Client: The surface my binder covers is mostly helical, with hydrophobic side chains flanked by charged ones and a few loops alongside. It belongs to a restriction endonuclease type IV Mrr domain-containing protein from Bacillota.

The target sequence is: MFEASENTCTTAEKGKILEDMACYLFETVPGIQIAERNVMNIYDTEEIDVAIWNNQDVEGLKFLSCLILIECKNWSCPVSSIEVNWFANKVENRGLDFGILIAANGITKGKNEIKRAQSVLLEYLRKRIRIIVIEKEDILALNNSNDMVELIKKKICKLVVNA

The starting design, an 80-residue minibinder, is: SERARAMRRLARRLRRLLASPVKHAFKHRVVARLLELEIVADEEAGEEGADFTAEERAELFELVRRARRRADEIDAEAAQ

This is the structural model for those sequences.
């Protein structure tokens, strides 16, 4: 039998591949469970890509809150400062204090656009809402679940120190 | 192109993982997923934008499948 469907990915399947990878990465971390995927708010105006329960395991993410939002952006394109703001707003609207944006190519290149995205992150940081960005090279450097924990610590540290 | 360079780098790394006796299921899965995403992006670029032919992408996708199979084998051995 020809396995063409396994060997070829449609445009629609790229989003699923990225979300599946994100779920795998976080599920390897002690105390993490996938709580929800692709859920609409009660107004049907916003979609949450992934929400994880953080049981705050000592070997996991004990330093973070119990509910964390993860958004996976288009793998092929960098993310604009406007898109960063939309995600941060989703986190804020739900009374949460932490969100993770997976953006393979990071923020749209350009000195002004990078500064605008940083300004957004710092604006929300002042509200005690931390948004970190995980990029393709960050993921490629991972060897195990402990590296995931250390990556998150590093991103939080960089966010705070660069403020 | 940057995608072509990324795909070649990922494929080379995955081949090195498959050739190594080190049992690294996590790494096989992560690198395979990254390569798969790049293959789909190349296919989406269409005839004029793609860096690889359909045959070349099929070969790279087979490498992805080998790596997943290897990761499954490693996990199965660890469960014993």
């Amino acid at each position: 039998m020809f396995e063409a469907s396994e060997n070829t990915c449609t445009t629609a399947e790229k989003g699923k591949i990225l979300e599946d990878m994100a779920c795998y990465l976080f599920e390897t971390v002690p105390g993490i469970q996938i709580a929800e995927r692709n859920v609409m708010n009660i107004y049907d105006t916003e979609e949450i890509d992934v929400a994880i329960w953080n049981n705050q395991d000592v070997e996991g993410l004990k330093f973070l809150s119990c509910l964390i939002l993860i958004e996976c952006k288009n793998w092929s394109c960098p993310v604009s400062s406007i898109e960063v703001n939309w995600f941060a707003n989703k986190v804020e609207n739900r009374g949460l204090d932490f969100g993770i944006l997976i953006a393979a190519n990071g923020i749209t290149k350009g000195k002004n656009e990078i500064k605008r995205a940083q300004s957004v992150l710092l604006e929300y940081l002042r509200k005690r809402i931390r948004i970190i960005v995980i990029e393709k090279e960050d993921i490629l450097a991972l060897n195990n679940s402990n590296d995931m924990v250390e990556l998150i610590k590093k991103k939080i540290c960089k966010l705070v120190v660069n403020a | 192109s940057e995608r072509a360079r990324a795909m070649r780098r990922l494929a080379r790394r995955l081949r090195r993982l498959l050739a190594s006796p080190v049992k690294h299921a996590f790494k096989h899965r992560v690198v395979a997923r990254l390569l798969e995403l790049e293959i789909v992006a190349d296919e989406e670029a269409g005839e004029e934008g793609a860096d690889f032919t359909a045959e070349e992408r099929a070969e790279l996708f087979e490498l992805v499948r080998r790596a997943r199979r290897r990761a499954d084998e490693i996990d199965a051995e660890a469960a014993q």

Consultant: The structures and outcomes here are all computed, so however plausible they sound, none is a measurement. Each trial builds on the best design so far and is compared with it.

Client: The first trial is E38S. Binder Glu38, in helix 2, hydrogen-bonds to target Trp75 and forms a salt bridge with target Lys136. Would binding be better or worse?

Consultant: Far worse, by the prediction. The variant has no reliable placement on the target, so I cannot describe new contacts. Serine lacks both the charge and the reach of glutamate, which probably removes an anchor. The starting design stays.

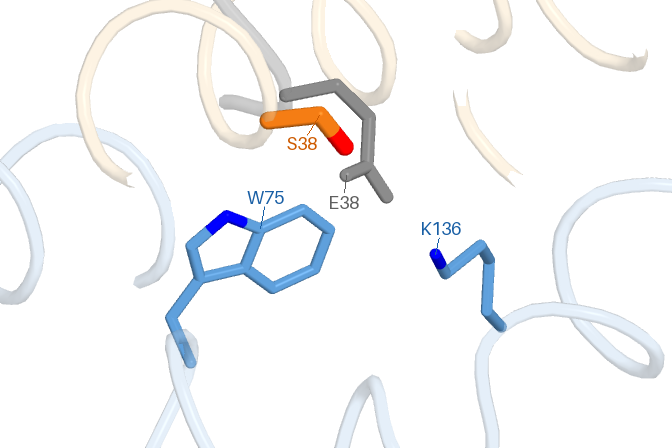
E38S beside target Trp75 and Lys136, with the old side chain gray, the new one orange and target residues blue. These views use one predicted model apiece and draw its polar contacts as dashes; the text goes by what most predictions agree on, which may be fewer bonds.

Client: In the same helix, binder Leu37 rests against target Ile17, Leu18, Met21 and Trp75, while binder Ala41 grazes target Ser76. Choose one label for L37H/A41S: beneficial, detrimental or neutral.

Consultant: Detrimental, with a large predicted loss, so both swaps are dropped. His37 meets target Lys14, Leu18 and Trp75, and Ser41 just brushes that lysine. Binder Arg33 gains a salt bridge to target Asp20, but binder Glu38 loses its hydrogen bond to target Trp75. A polar ring on a hydrophobic patch is the likelier cause, though the swaps are not separated.

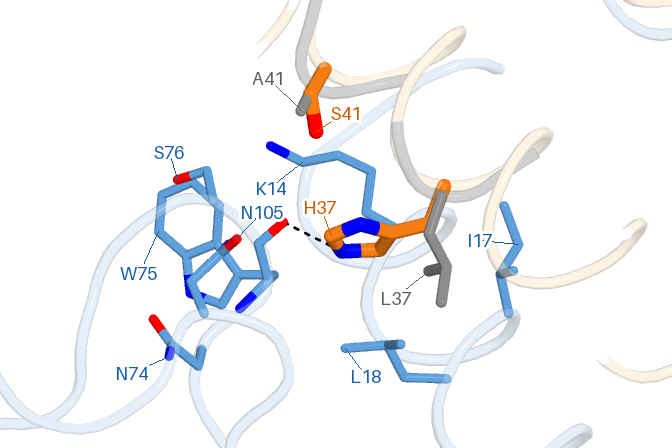
L37H/A41S among target Lys14, Ile17, Leu18, Trp75 and Ser76.

Client: Binder Glu2, in helix 1, makes no lasting contact with the target. Could E2N cost the binder some grip?

Consultant: No, the modelled grip stays as before. Asn2 makes no lasting contact either, which is presumably why the change matters little. We keep the starting design.

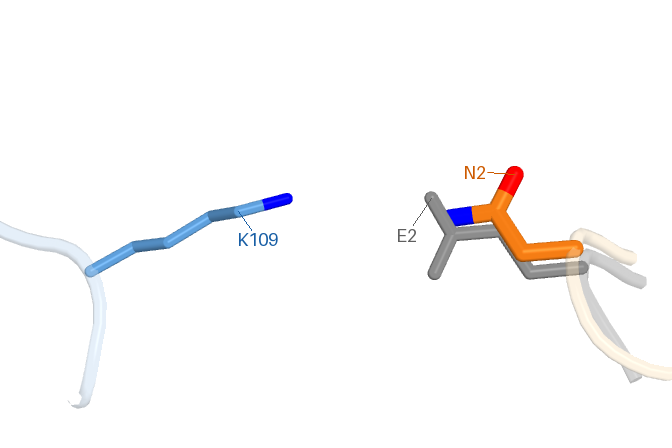
E2N shown with target Lys109.

Client: Binder Arg33, in helix 2, lies against target Met21. Is R33S an improvement over the best design so far?

Consultant: Yes, a predicted improvement, and it is carried forward. Ser33 still touches Met21. Binder Val40 picks up target Glu13, while binder Leu37 loses target Met21. Those contacts do not clearly explain the gain. Perhaps a charged, flexible arginine is costly to hold against a nonpolar methionine.

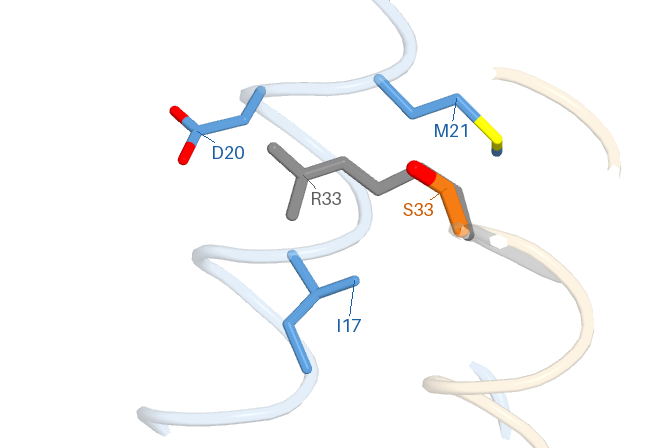
R33S with target Ile17, Asp20 and Met21.

Client: Binder Phe26, early in helix 2, nestles among target Tyr24, Leu25, Thr28, Leu142, Asn143 and Asn144. Before I put F26Q on the order sheet, does it hurt binding?

Consultant: Yes, predicted binding suffers. Gln26 keeps target Tyr24 and Thr28 and hydrogen-bonds to target Glu27, but leaves the rest of the pocket. The binder shifts, and its Lys27 loses a hydrogen bond to the backbone of target Leu140. The aromatic ring seems to fill this site in a way a polar amide cannot, and Phe26 stays.

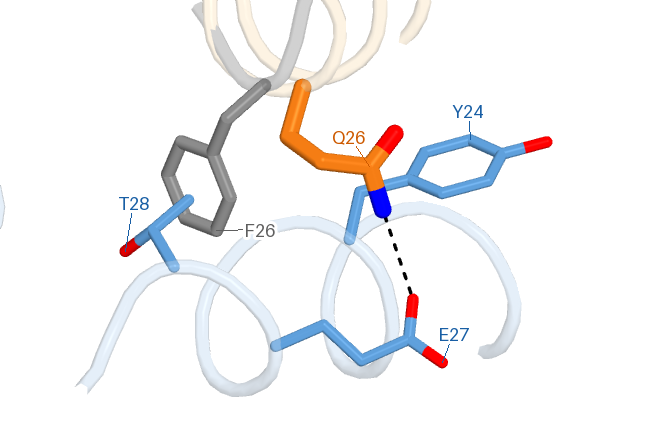
F26Q with target Tyr24, Glu27 and Thr28, the old binder laid onto the new pose.

Client: In the best design so far, binder His24 sits in a loop with no consistent target contact. H24N: good idea or bad idea for binding?

Consultant: Good idea, computed affinity rises. Asn24 hydrogen-bonds to the backbone of target Asn143. Its compact amide probably suits the spacing between the two loops better than the histidine ring does. H24N joins R33S in the best design so far.

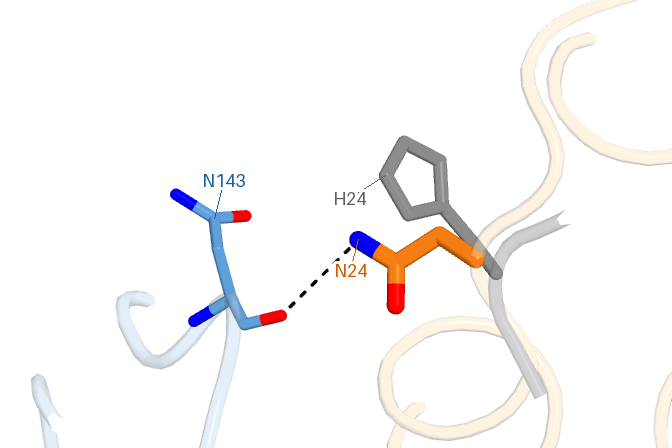
H24N beside target Asn143.

Client: Binder Leu10, in helix 1, only skims target Leu140. Would the binder do better or worse after L10Y?

Consultant: Neither, binding is expected to be similar. Tyr10 settles against Leu140, and binder Glu44 adds packing against target Lys14. The extra contact may only just repay the cost of accommodating a larger, more polar side chain. Leu10 stays.

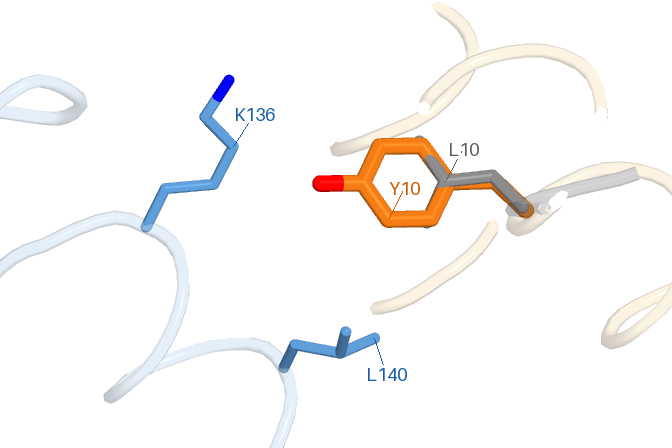
L10Y with target Lys136 and Leu140.

Client: Also in helix 1, binder Ala6 has no regular partner on the target, and binder Arg13 leans on target Leu140. Is A6F/R13E beneficial, detrimental or neutral?

Consultant: Beneficial in the prediction, and both swaps are carried forward. Phe6 lies across target Lys136, Glu137 and Leu140, while Glu13 makes no lasting contact. Binder Leu10, Val30 and Leu37 gain contact with target Leu140, Tyr24 and Met21, respectively. The ring plausibly helps by covering the leucine and the nonpolar stems of its charged neighbours, but the gain belongs to the pair, since neither swap appears alone.

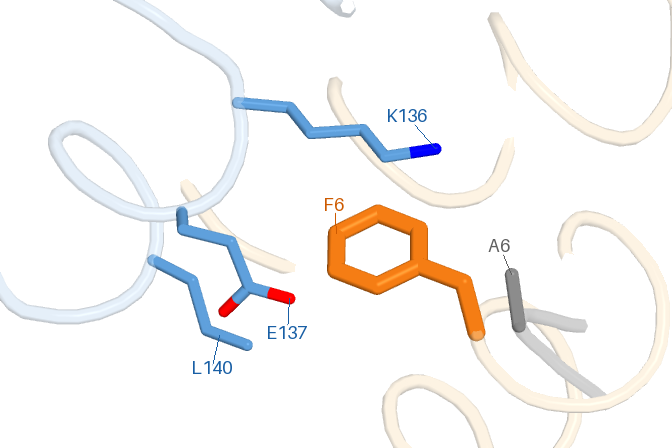
A6F with target Lys136, Glu137 and Leu140.

Client: F6P/R9K replaces that ring, along with binder Arg9, which forms a salt bridge from helix 1 to target Glu137. Could this cost some grip?

Consultant: Yes, the modelled grip loosens, and the pair is set aside. Neither Pro6 nor Lys9 keeps hold of the target, and binder Val30 loses target Tyr24. Proline removes the aromatic surface and may distort the helix, which could also pull Lys9 away from Glu137. This trial cannot apportion the loss.

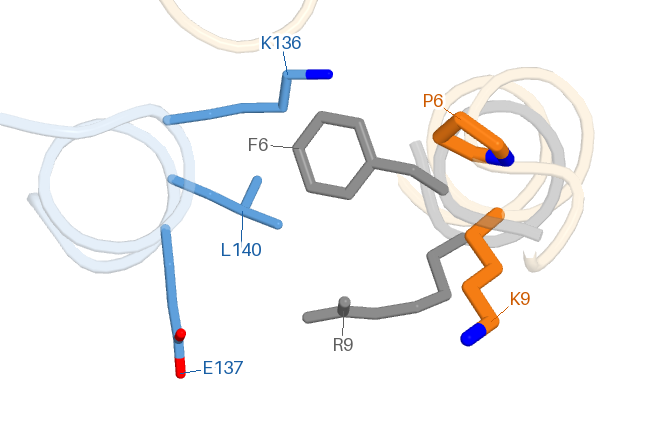
F6P/R9K with target Lys136, Glu137 and Leu140.

Client: Binder Glu44, late in helix 2, hydrogen-bonds to target Thr11 and lies against target Lys14, forming a salt bridge. Does E44Q improve on the best design so far?

Consultant: No, it is predicted to be on par, so Glu44 stays. Gln44 hydrogen-bonds to Lys14 and to the backbone of target Cys9. Binder Val40 also meets Cys9, and binder Glu43 bonds to the backbone of target Thr8. These contacts may replace the salt bridge, or the bridge may contribute little anyway.

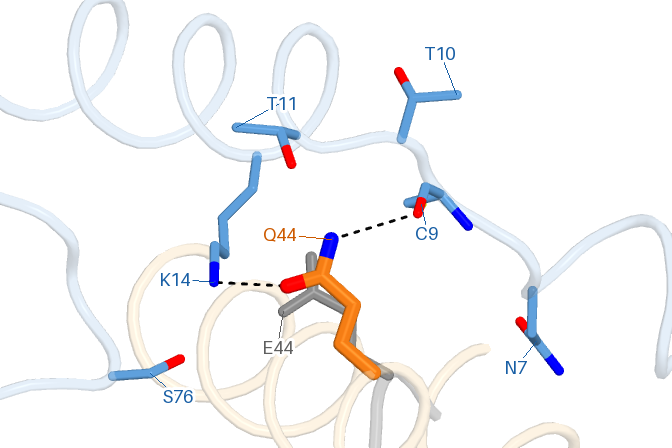
E44Q with target Cys9, Thr10, Thr11 and Lys14.

Client: E43A/E44D changes that same glutamate and its binder neighbour Glu43, which grazes target Thr10. Before I order it, does it hurt binding?

Consultant: No, the computed effect is essentially neutral, and neither swap is kept. Ala43 has no lasting contact. Asp44 holds the salt bridge with target Lys14 but loses the hydrogen bond to target Thr11, suggesting that this bond is dispensable.

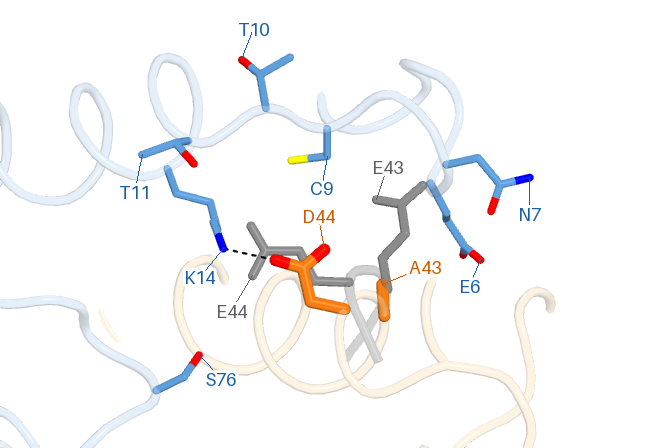
E43A/E44D with target Thr10, Thr11 and Lys14.

Client: Along helix 2, binder Ser33 touches target Met21, and binder Val40 touches target Lys14. S33F/V40L: good idea or bad idea?

Consultant: Neither, really. Predicted binding holds steady, so the pair is not adopted. Phe33 spreads over target Ile17, Asp20, Met21 and Tyr24, and Leu40 reaches target Thr10, Glu13 and Lys14. However, binder Val30 loses target Tyr24 and binder Leu34 loses target Met21, so the ring may simply take over its neighbours' contacts. Position 33 apparently has room for bulk, which argues against size alone as arginine's drawback there.

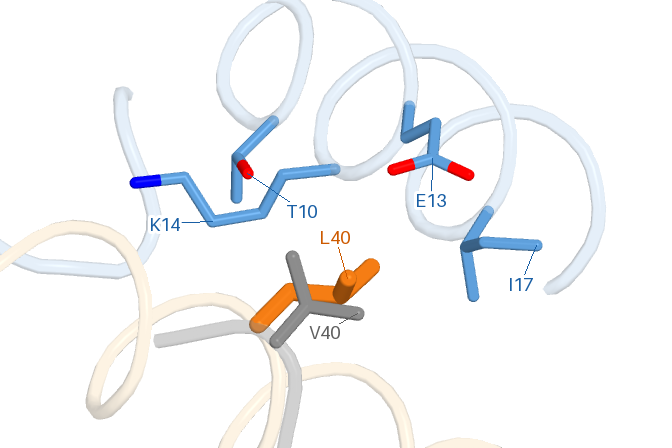
V40L with target Thr10, Glu13, Lys14 and Ile17.

Client: Binder Val30, in helix 2, sits against target Tyr24 and Ile139. Is binding better or worse after V30A?

Consultant: Neither, it is predicted to be much the same. Ala30 only brushes target Met21 and Leu25, while binder Phe26 gains target Met148 and binder Leu34 gains target Lys136. The larger neighbours may make up for the lost packing. Val30 remains.

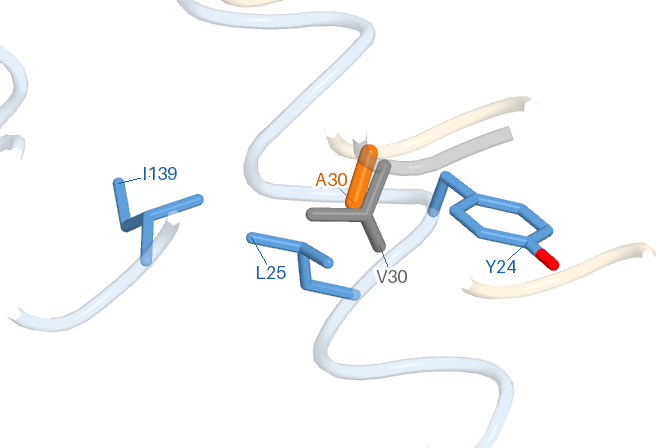
V30A with target Tyr24, Leu25 and Ile139.

Client: E43D shortens binder Glu43, with its glancing contact on target Thr10. Which label fits: beneficial, detrimental or neutral?

Consultant: Neutral, as modelled, and it is not carried forward. Asp43 has no regular target partner. Together with the earlier alanine, this suggests that the position lies at the fringe of the interface.

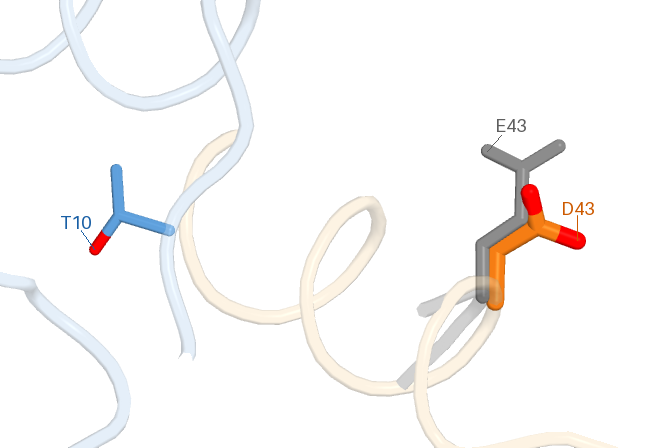
E43D with target Thr10.

Client: Binder Lys27, in helix 2, hydrogen-bonds to the backbone of target Leu140 and Leu142, and both touches and bonds to target Asn143. Binder Glu2 now just skims target Lys109. Could E2H/K27R cost any grip?

Consultant: No, the expected grip is unchanged, and so is the best design so far. Arg27 preserves the backbone bonds and rests against Leu140 and Asn143, though the hydrogen bond to Asn143 goes. His2 makes no lasting contact. Either positive side chain seems able to donate to those backbone carbonyls.

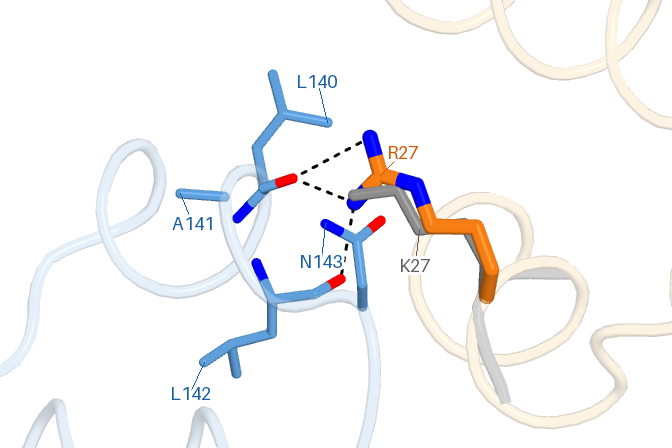
K27R with target Leu140, Ala141, Leu142 and Asn143.

Client: R9K/E44M alters binder Arg9, paired with target Glu137, and binder Glu44, which holds target Thr11 and Lys14. Is that an improvement?

Consultant: No, predicted binding is on par, so neither swap is kept. Lys9 forms the salt bridge with Glu137 and touches target Leu140. Met44 trades polar bonds for packing against target Thr10, Thr11 and Lys14. Since lysine appears adequate with binder Phe6 present, F6P is the likelier source of the loss in F6P/R9K.

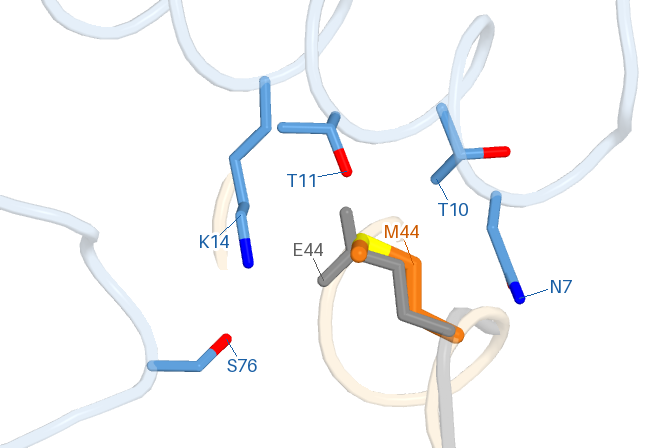
E44M with target Thr10, Thr11 and Lys14.

Client: Binder Glu36, in helix 2, lies against target Ile17 and near the like charge of target Glu13. Before E36D goes on the order sheet, does it hurt binding?

Consultant: No, it is essentially neutral in the prediction. Asp36 keeps both the contact and the nearby negative charge, so shortening the side chain probably relieves little repulsion. Glu36 stays.

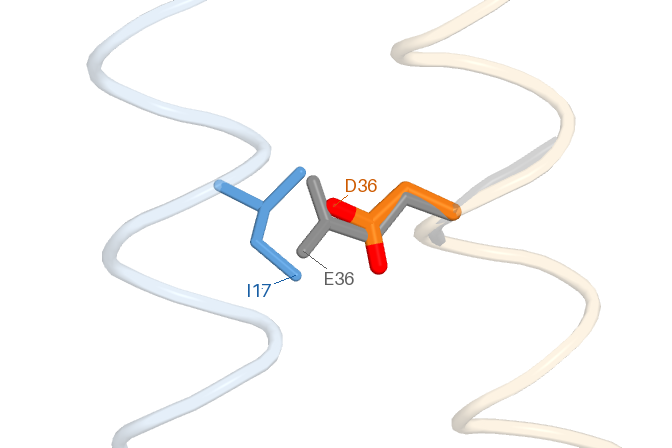
E36D beside target Ile17.

Client: Which design comes out best overall?

Consultant: The one carrying A6F/R13E/H24N/R33S. It is predicted to bind far better than the start, and its interface is modelled with confidence.

Its sequence is: SERARFMRRLARELRRLLASPVKNAFKHRVVASLLELEIVADEEAGEEGADFTAEERAELFELVRRARRRADEIDAEAAQ

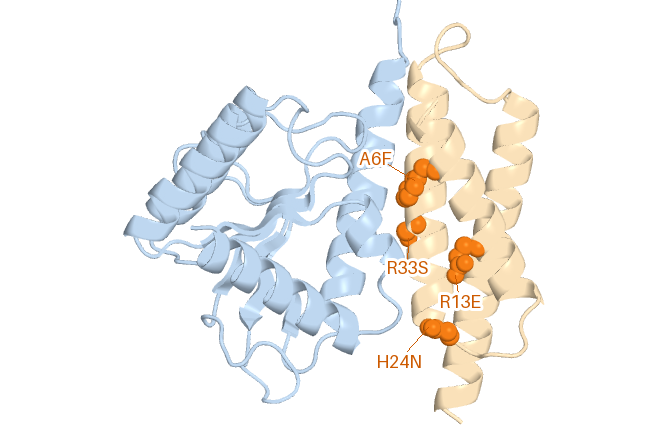
The whole final complex, with the target pale blue, the binder pale orange and side chains that differ from the start as orange spheres.

Client: So what does this target want from a binder?

Consultant: The predictions favor a hydrophobic face on helix 2, secured by polar anchors. That means an aromatic ring at binder position 26, between target Tyr24 and Leu142, and leucine at 37 against target Ile17, Leu18, Met21 and Trp75. Binder Leu34 shares that face but is never varied. Position 38 favors a glutamate reaching target Trp75 and Lys136.

The target backbone from Leu140 to Asn143 suits hydrogen-bonding partners, namely asparagine at binder position 24 and lysine or arginine at 27. On binder helix 1, the favored arrangement is Phe6 over target Leu140, introduced together with binder Glu13, and a positive residue at 9 facing target Glu137.

The predictions argue against polar replacements at binder positions 26 and probably 37, serine at 38, arginine at 33 and probably proline at 6. Positions 2, 10, 30, 36, 40, 43 and 44 tolerate the swaps tried, and added contacts there bring no clear predicted gain.